Nanobody binders against a LuxR-family response regulator from Bifidobacterium

The target is a LuxR-family two-component transcriptional regulator from Bifidobacterium; proteins of this family typically pair a receiver domain with a DNA-binding domain. The sequence used may cover only part of the protein.

Target sequence: MIHIGIVDNDDCALIAISSLIRATSKDFSVVWQVNDAQQALAHTFHYSPKAQVIVMDMGLCGICGTQICECIRRHDATVGIIGITAYPTELYRDDCIHAGAQALIEKRRLAYGENIAPLIRSAARGLPYPSGSGFYDTHTAYQLLRTTKEHDARTLTNRELIVLKLYANHCSTNQIAQRLKITPATVFSHVRNAVGKLDASDKREAIQLCLKQHLF

The site is mostly helical. One stretch runs from N35 and D36 through a helix (A37 to H46) to Y47 and S48. Beside it lie Q67, I68, C71 and H75, and a third patch is formed by N158 to L166 with R179, L180 and K181. The surface mixes greasy side chains with polar and charged ones.

The binder is a nanobody of 125 residues, numbered sequentially along the chain.

Starting binder sequence: QVQLVESGGGVVQPGRSLRLSCAASGSISSISVMGWYRQAPGKQRELVASIIIKDSEINYADSVKGRFTISRDNSKNTMYLQMNSLKPEDTAVYYCYAVNFLFSGGLFIGFFEYWGQGTQVTVSS

Predicted starting complex, target first:
Amino acid sequence: MIHIGIVDNDDCALIAISSLIRATSKDFSVVWQVNDAQQALAHTFHYSPKAQVIVMDMGLCGICGTQICECIRRHDATVGIIGITAYPTELYRDDCIHAGAQALIEKRRLAYGENIAPLIRSAARGLPYPSGSGFYDTHTAYQLLRTTKEHDARTLTNRELIVLKLYANHCSTNQIAQRLKITPATVFSHVRNAVGKLDASDKREAIQLCLKQHLF
Amino acid sequence: QVQLVESGGGVVQPGRSLRLSCAASGSISSISVMGWYRQAPGKQRELVASIIIKDSEINYADSVKGRFTISRDNSKNTMYLQMNSLKPEDTAVYYCYAVNFLFSGGLFIGFFEYWGQGTQVTVSS
Repeated sequence: MIHIGIVDNDDCALIAISSLIRATSKDFSVVWQVNDAQQALAHTFHYSPKAQVIVMDMGLCGICGTQICECIRRHDATVGIIGITAYPTELYRDDCIHAGAQALIEKRRLAYGENIAPLIRSAARGLPYPSGSGFYDTHTAYQLLRTTKEHDARTLTNRELIVLKLYANHCSTNQIAQRLKITPATVFSHVRNAVGKLDASDKREAIQLCLKQHLF
Repeated sequence: QVQLVESGGGVVQPGRSLRLSCAASGSISSISVMGWYRQAPGKQRELVASIIIKDSEINYADSVKGRFTISRDNSKNTMYLQMNSLKPEDTAVYYCYAVNFLFSGGLFIGFFEYWGQGTQVTVSS
């Protein structure tokens, strides 16, 4: 039994894809289907039985599916990820490879009844399909992402979050530096990095975004 | 930051019950998932039960379905695991768990995990 999760922000697409996968083989069990990125992460990591294969829409509303794919791969060396898209695959191919997916296909291939069983079975083994497609196996993709700091550079670190929280609580730069046993220059570096990651114009906006999103 | 403190572990005979508690404090309003994991000696840490907060969706591992019940008391910021009909194979360290999956402006900002210290549950005669 291959356990499959489905992510697509279109509820009609979720139903159609789920029905297609269940009809493709008796060995395929759709264990969850979700329509947003937060639910995709929650079900990938904290749902039983664990999905062995995730079929993921790369055009998730408001959030690029390759970011979610990368997050999953950075924390999981085994789950197979098959990207799907309503757009030509060349628009997403390189990003999907970098993010650690095993394949990327157009949604119309599903609609036309193309047999996707080999793709799902290969992904369940952590392998790309077909071989030579340019996609990596899950373990290789996992190792490549663990040796880079690109994810850390684009997400707030705990240190960056703590610095913003202390400013929000009206601590001065010097007080923060003393409390965290770092230099004022390092405090400024944390703020600069956090402002950039949040796409904020300045520290004040970065703090407001964090408060609005309940990050602290 | 979120802090999680477990209590309620102990030694019990097979067939008996225990109730675990997890008190949560700090920035708990943004938590995406809360739950319980366990780790038996020589085994990997495994999910026992989870609550996906947005939809209040509860999920159980097959090994505990019908015997364990997860619940929350929002007034006390406390999560519970009621463990009935305990078996020797339930012997493990039980961990309270929480995670926040954070998004802003169409960007994934962070994956912030929080773990309790663990509480030992031993089921033996």

Structures and binding effects alike were computed by a structure prediction model that judged each interface; nothing was measured. In each round, replacements were made in the parent, the best design so far.

Round 1 was F to M at position 101, in CDR3. After this replacement, the binder was predicted to show parity in affinity with the parent, which was kept. In the parent, F101 lay against the target's Q38, L41, A42, F45 and H46. M101 kept Q38, L41 and A42 but lost the other two. Methionine is also large and hydrophobic, which probably let it stand in for the ring on this greasy stretch.

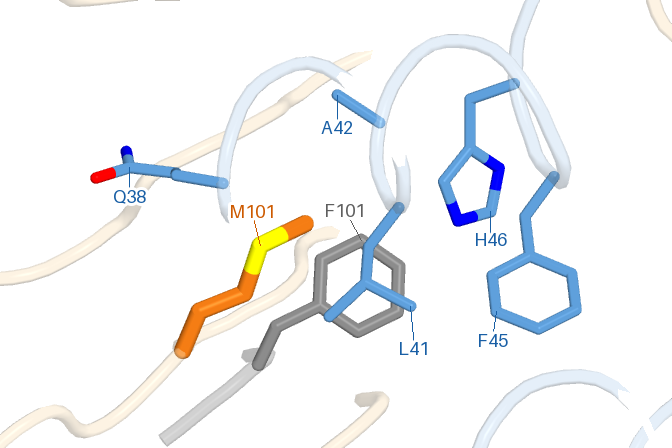
F to M at position 101 in the binder, with the old side chain in gray, the new one in orange and target residues Q38, L41, A42, F45 and H46 in blue. Dashes in these pictures mark polar contacts in a single prediction; the description keeps to bonds found in a majority of the models.

Round 2 combined S to Q at position 32, in CDR1, with N to V at position 59, in CDR2. With the pair, the binder's predicted affinity for the target fell by a large margin, and the parent stayed. S32 had hydrogen-bonded to Q38 of the target, while N59 had packed on Y47 and S48 and bonded to the backbone of S48. The model could place neither new side chain reliably. Valine cannot make a side-chain hydrogen bond, which may have contributed, but the round does not separate the two replacements.

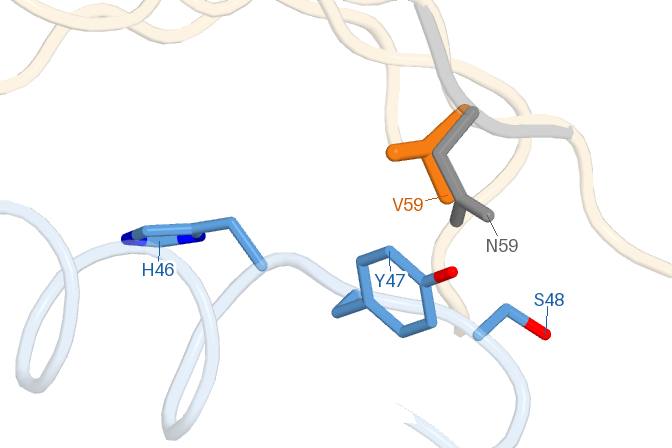
N to V at position 59, laid onto the earlier design's pose, with target residues H46, Y47 and S48.

Round 3 was S to H at position 50, in CDR2. Compared with the parent, it produced much looser binding in the prediction, so it was not carried forward. S50 had made a hydrogen bond to the backbone of the target's H46. The histidine had no dependable placement, so no contact can be credited to it. Its greater bulk is a likely reason for the loss.

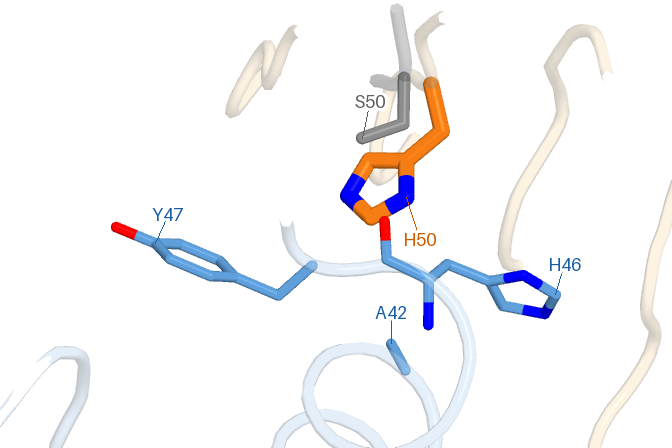
S to H at position 50, with target residues A42, H46 and Y47.

Round 4 tested the same position with a different side chain, S to N at position 50. The resulting design was predicted to be a far looser binder of the target than the parent, which remained in place. N50 still hydrogen-bonded to the backbone of H46, and the binder's Y37 and V99 gained packing on H46. However, neighboring N59 lost both its packing on S48 and its bond to that residue's backbone. Asparagine is larger than serine, and the extra size may have disturbed this neighborhood even though the original bond survived.

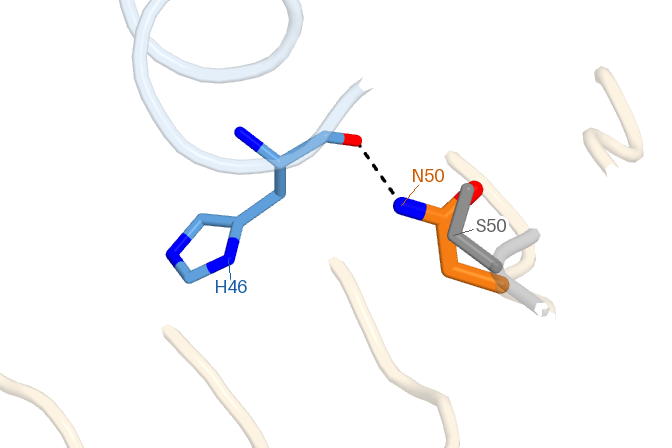
S to N at position 50, with target residue H46.

Round 5 was N to L at position 59, this time alone. The change hurt predicted binding badly, and the parent was retained. N59's packing on Y47 and S48 and its hydrogen bond to the S48 backbone were replaced by a leucine with no trustworthy placement. Leucine's side chain cannot hydrogen-bond, so the loss of that polar contact is a reasonable explanation.

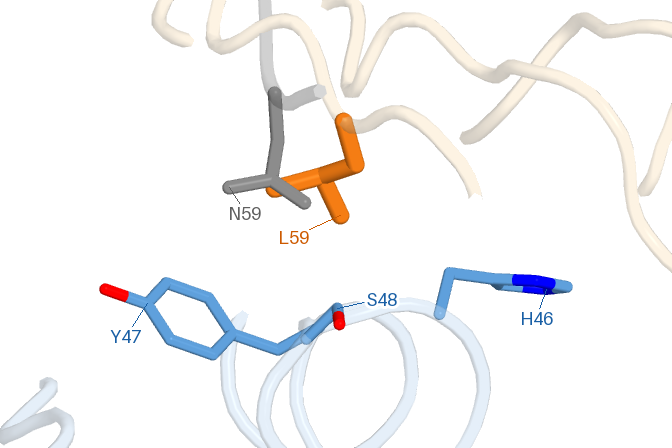
N to L at position 59, with target residues H46, Y47 and S48.

Round 6 paired S to E at position 104 with F to I at position 111, both in CDR3. Tagged with these two replacements, the binder was predicted to bind the target more readily, and it became the new parent. S104 had made no steady contact. E104 packed on I162, L166 and R179 and formed a salt bridge with R179. I111 kept the packing of F111 on C71 and H75 but gave up F45. The whole pose shifted, with Y37 losing its hydrogen bonds to F45 and H46 while I52 picked up packing on H46 and Y47. The new pairing of opposite charges is a plausible source of the gain, though the replacements were never tested apart.

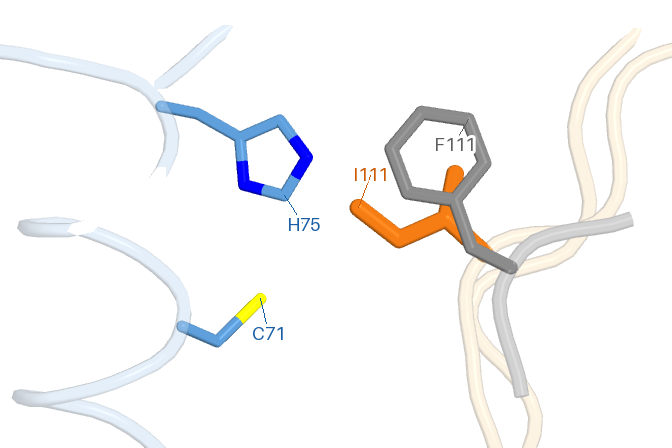
F to I at position 111, with the old binder laid onto the new pose, and target residues C71 and H75.

Round 7 joined N to S at position 59 with F to M at position 112, in CDR3. After both, the binder was predicted to show about the same affinity as the parent, so the parent did not change. S59 packed on Y47 and S48 and hydrogen-bonded to the S48 backbone, where N59 had bonded to S48 and packed on it. F112 had rested on K181 of the target, and M112 made no steady contact. Serine is small and polar and can still hydrogen-bond, which may be why the site tolerated it; the two effects were not separated.

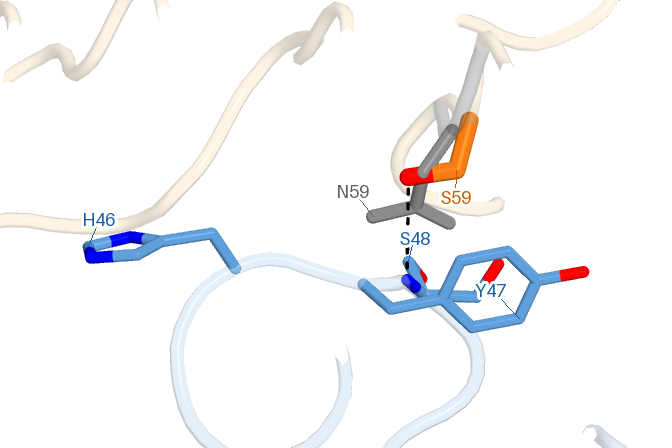
N to S at position 59, with the old binder laid onto the new pose, and target residues H46, Y47 and S48.

Round 8 was F to L at position 108, in CDR3. With it, the predicted affinity stayed about where it was, and the parent was kept. F108 had packed on the target's L41 and C71. L108 held both, added I68, and made hydrogen bonds through its own backbone to Q67 and N158. Leucine preserves the hydrophobic character, so an aromatic ring does not seem essential here.

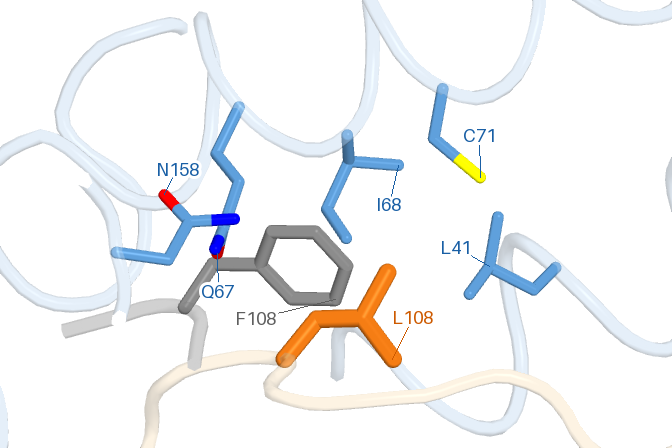
F to L at position 108, with target residues L41, Q67, I68, C71 and N158.

Round 9 brought together S to F at position 50 and E to W at position 57, both in CDR2. Compared with the parent, the pair produced far looser predicted binding and was dropped. S50 had only grazed H46, whereas F50 packed on it. E57 had packed on Y47, and W57 covered both Y47 and S48. Even so, I52 lost H46 and N59 lost its packing on S48. Two bulky rings may have crowded this patch, but the share of each is unknown.

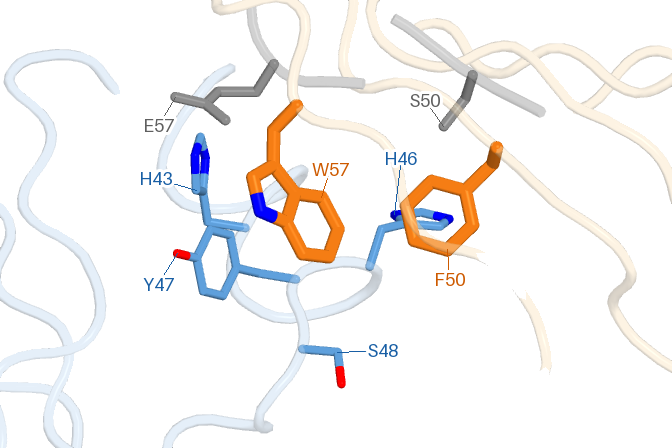
E to W at position 57 and S to F at position 50, with target residues H43, H46, Y47 and S48.

Round 10 was L to I at position 107, in CDR3. The resulting design was predicted to be about as tight a binder of the target as the parent, which stayed. L107 had packed on L161 and I162; I107 packed on N158 and I162 instead. The two side chains are similar in size and equally greasy, in keeping with the small effect, although E104 lost its packing on R179.

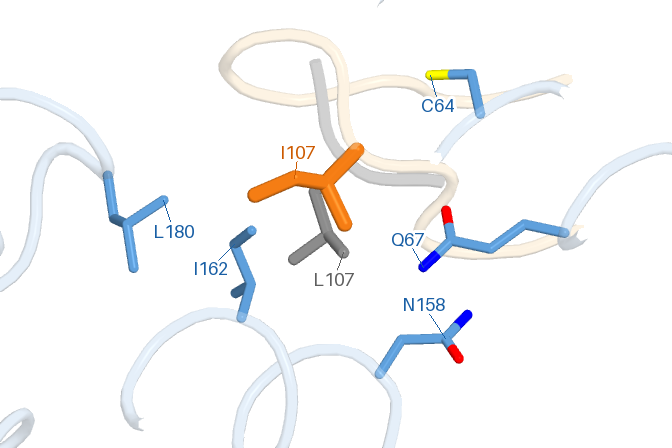
L to I at position 107, with the old binder laid onto the new pose, and target residues C64, Q67, N158, I162 and L180.

Round 11 was N to R at position 100, in CDR3. The change hurt predicted binding, plainly though not drastically, and the parent held. N100 had made only marginal contact with Q38, and R100 found no lasting partner. The pose moved: I52 lost H46, E104 lost its packing on R179 and L107 lost L161, while S50 and N59 gained contacts. A long, charged side chain without a partner may have been a burden.

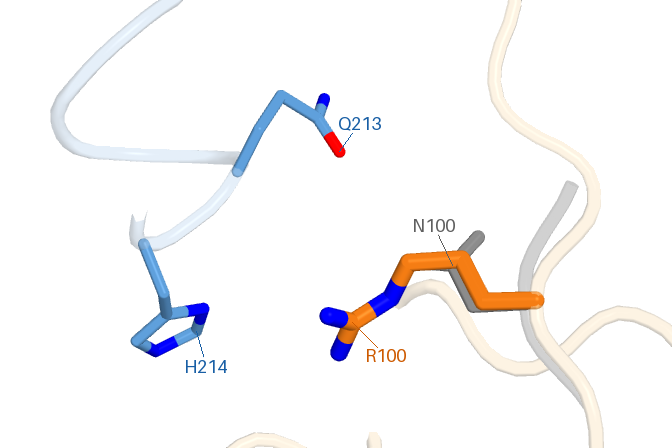
N to R at position 100, with the old binder laid onto the new pose, and target residues Q213 and H214.

Round 12 was F to W at position 101. Tagged with this replacement, the binder was predicted to bind the target much less readily, and the parent was kept. F101 had packed on L41, A42 and F45 and hydrogen-bonded to Q38 through its backbone. W101 kept that bond, along with L41 and A42, but exchanged F45 for H46. Tryptophan is the larger side chain, so a poorer fit is likely, though the contacts alone hardly account for so large a drop.

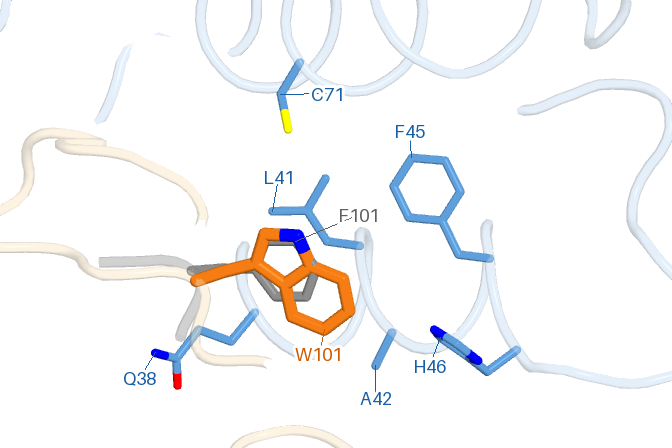
F to W at position 101, with target residues Q38, L41, A42, F45, H46 and C71.

Round 13 was S to D at position 32. After it, the binder was predicted to show a gain in affinity over the parent, and it became the new parent. D32 kept S32's packing on Q38 but not its hydrogen bond, and F101 lost its backbone bond to Q38. Elsewhere, N59 gained packing on Y47 and a bond to the backbone of S48, and L102 reached L180. The direct contacts do not explain the gain; the changes farther away may have helped.

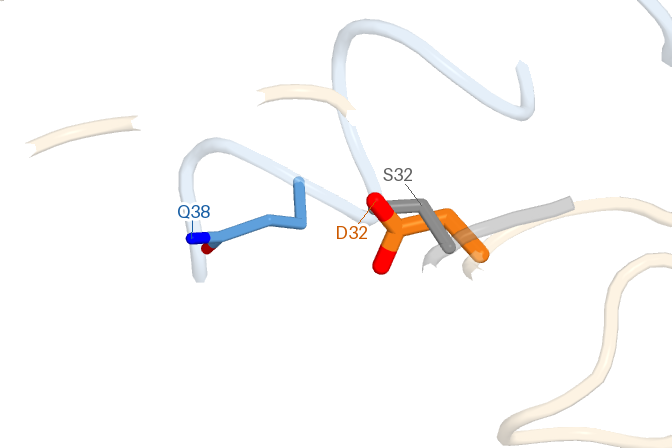
S to D at position 32, with target residue Q38.

Round 14 put L to I at position 107 together with E to D at position 113, in CDR3. With both, predicted affinity fell, and the parent remained. I107 packed on N158, L161 and I162 just as L107 had, and position 113 made no steady contact before or after. The contacts give no reason for the loss.

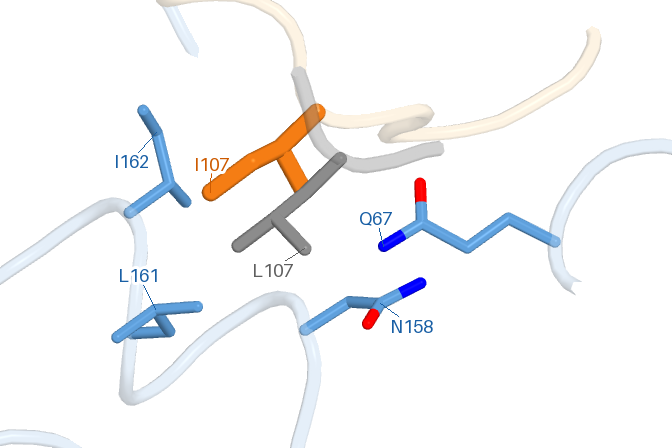
L to I at position 107, with target residues Q67, N158, L161 and I162.

Round 15 was S to D at position 29, in CDR1. Compared with the parent, it produced roughly equivalent predicted binding and was not carried forward. Neither side chain steadily touched the target, which fits the lack of effect.

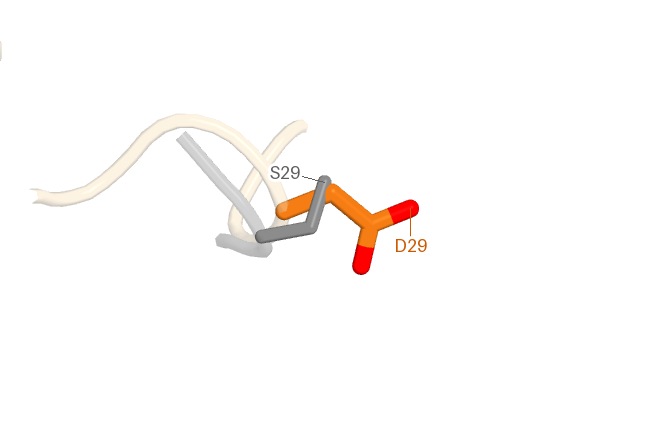
S to D at position 29, where no target residue is close enough to be drawn.

Round 16 was I to S at position 109, in CDR3. The resulting design was predicted to be a much looser binder of the target than the parent, which was kept. I109 had packed on R159, I162 and L180 and bonded to R159 through its backbone. S109 only brushed N158 and I162, and E104 lost its salt bridge with R179. Small, polar serine probably could not replace the greasy packing.

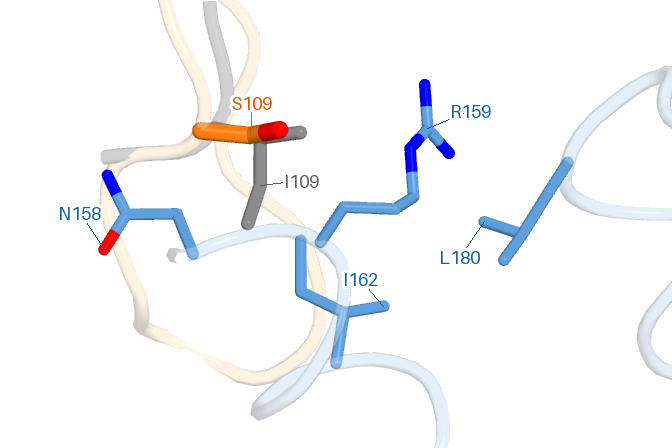
I to S at position 109, with target residues N158, R159, I162 and L180.

The best design overall was therefore the parent set in round 13, which carries S32D, S104E and F111I and was predicted to bind far better than the starting binder.

Final binder sequence: QVQLVESGGGVVQPGRSLRLSCAASGSISSIDVMGWYRQAPGKQRELVASIIIKDSEINYADSVKGRFTISRDNSKNTMYLQMNSLKPEDTAVYYCYAVNFLFEGGLFIGIFEYWGQGTQVTVSS

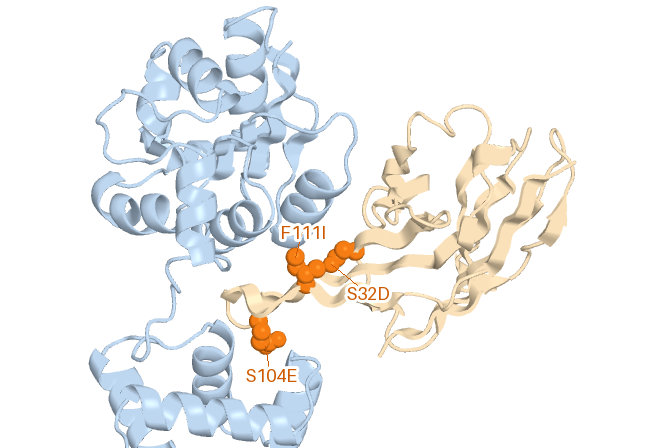
The whole final complex, with the target in pale blue, the binder in pale orange and the side chains that differ from the start as orange spheres.

The predictions favor a binder that lays a greasy CDR3 across the target's helices and meets its polar edges with small or charged side chains. Position 101 wants a hydrophobic side chain that fits against L41 and A42: phenylalanine and methionine served, tryptophan did not. Position 108 accepts phenylalanine or leucine, and 109 should keep its isoleucine rather than a small polar residue. Leucine at 107 is the safer choice, since isoleucine was neutral alone but part of a losing pair. Glutamate at 104 suits R179, though its benefit was seen only alongside isoleucine at 111.

In CDR2, position 50 favors serine; histidine and asparagine each cost much, and phenylalanine failed in a pair. Position 59 wants a small polar side chain that can hydrogen-bond near S48. Asparagine is best supported, serine was tolerated in a pair, and leucine should be avoided, as probably should valine. Aspartate at 32 was favored for reasons the contacts leave open. Arginine at 100 is best avoided.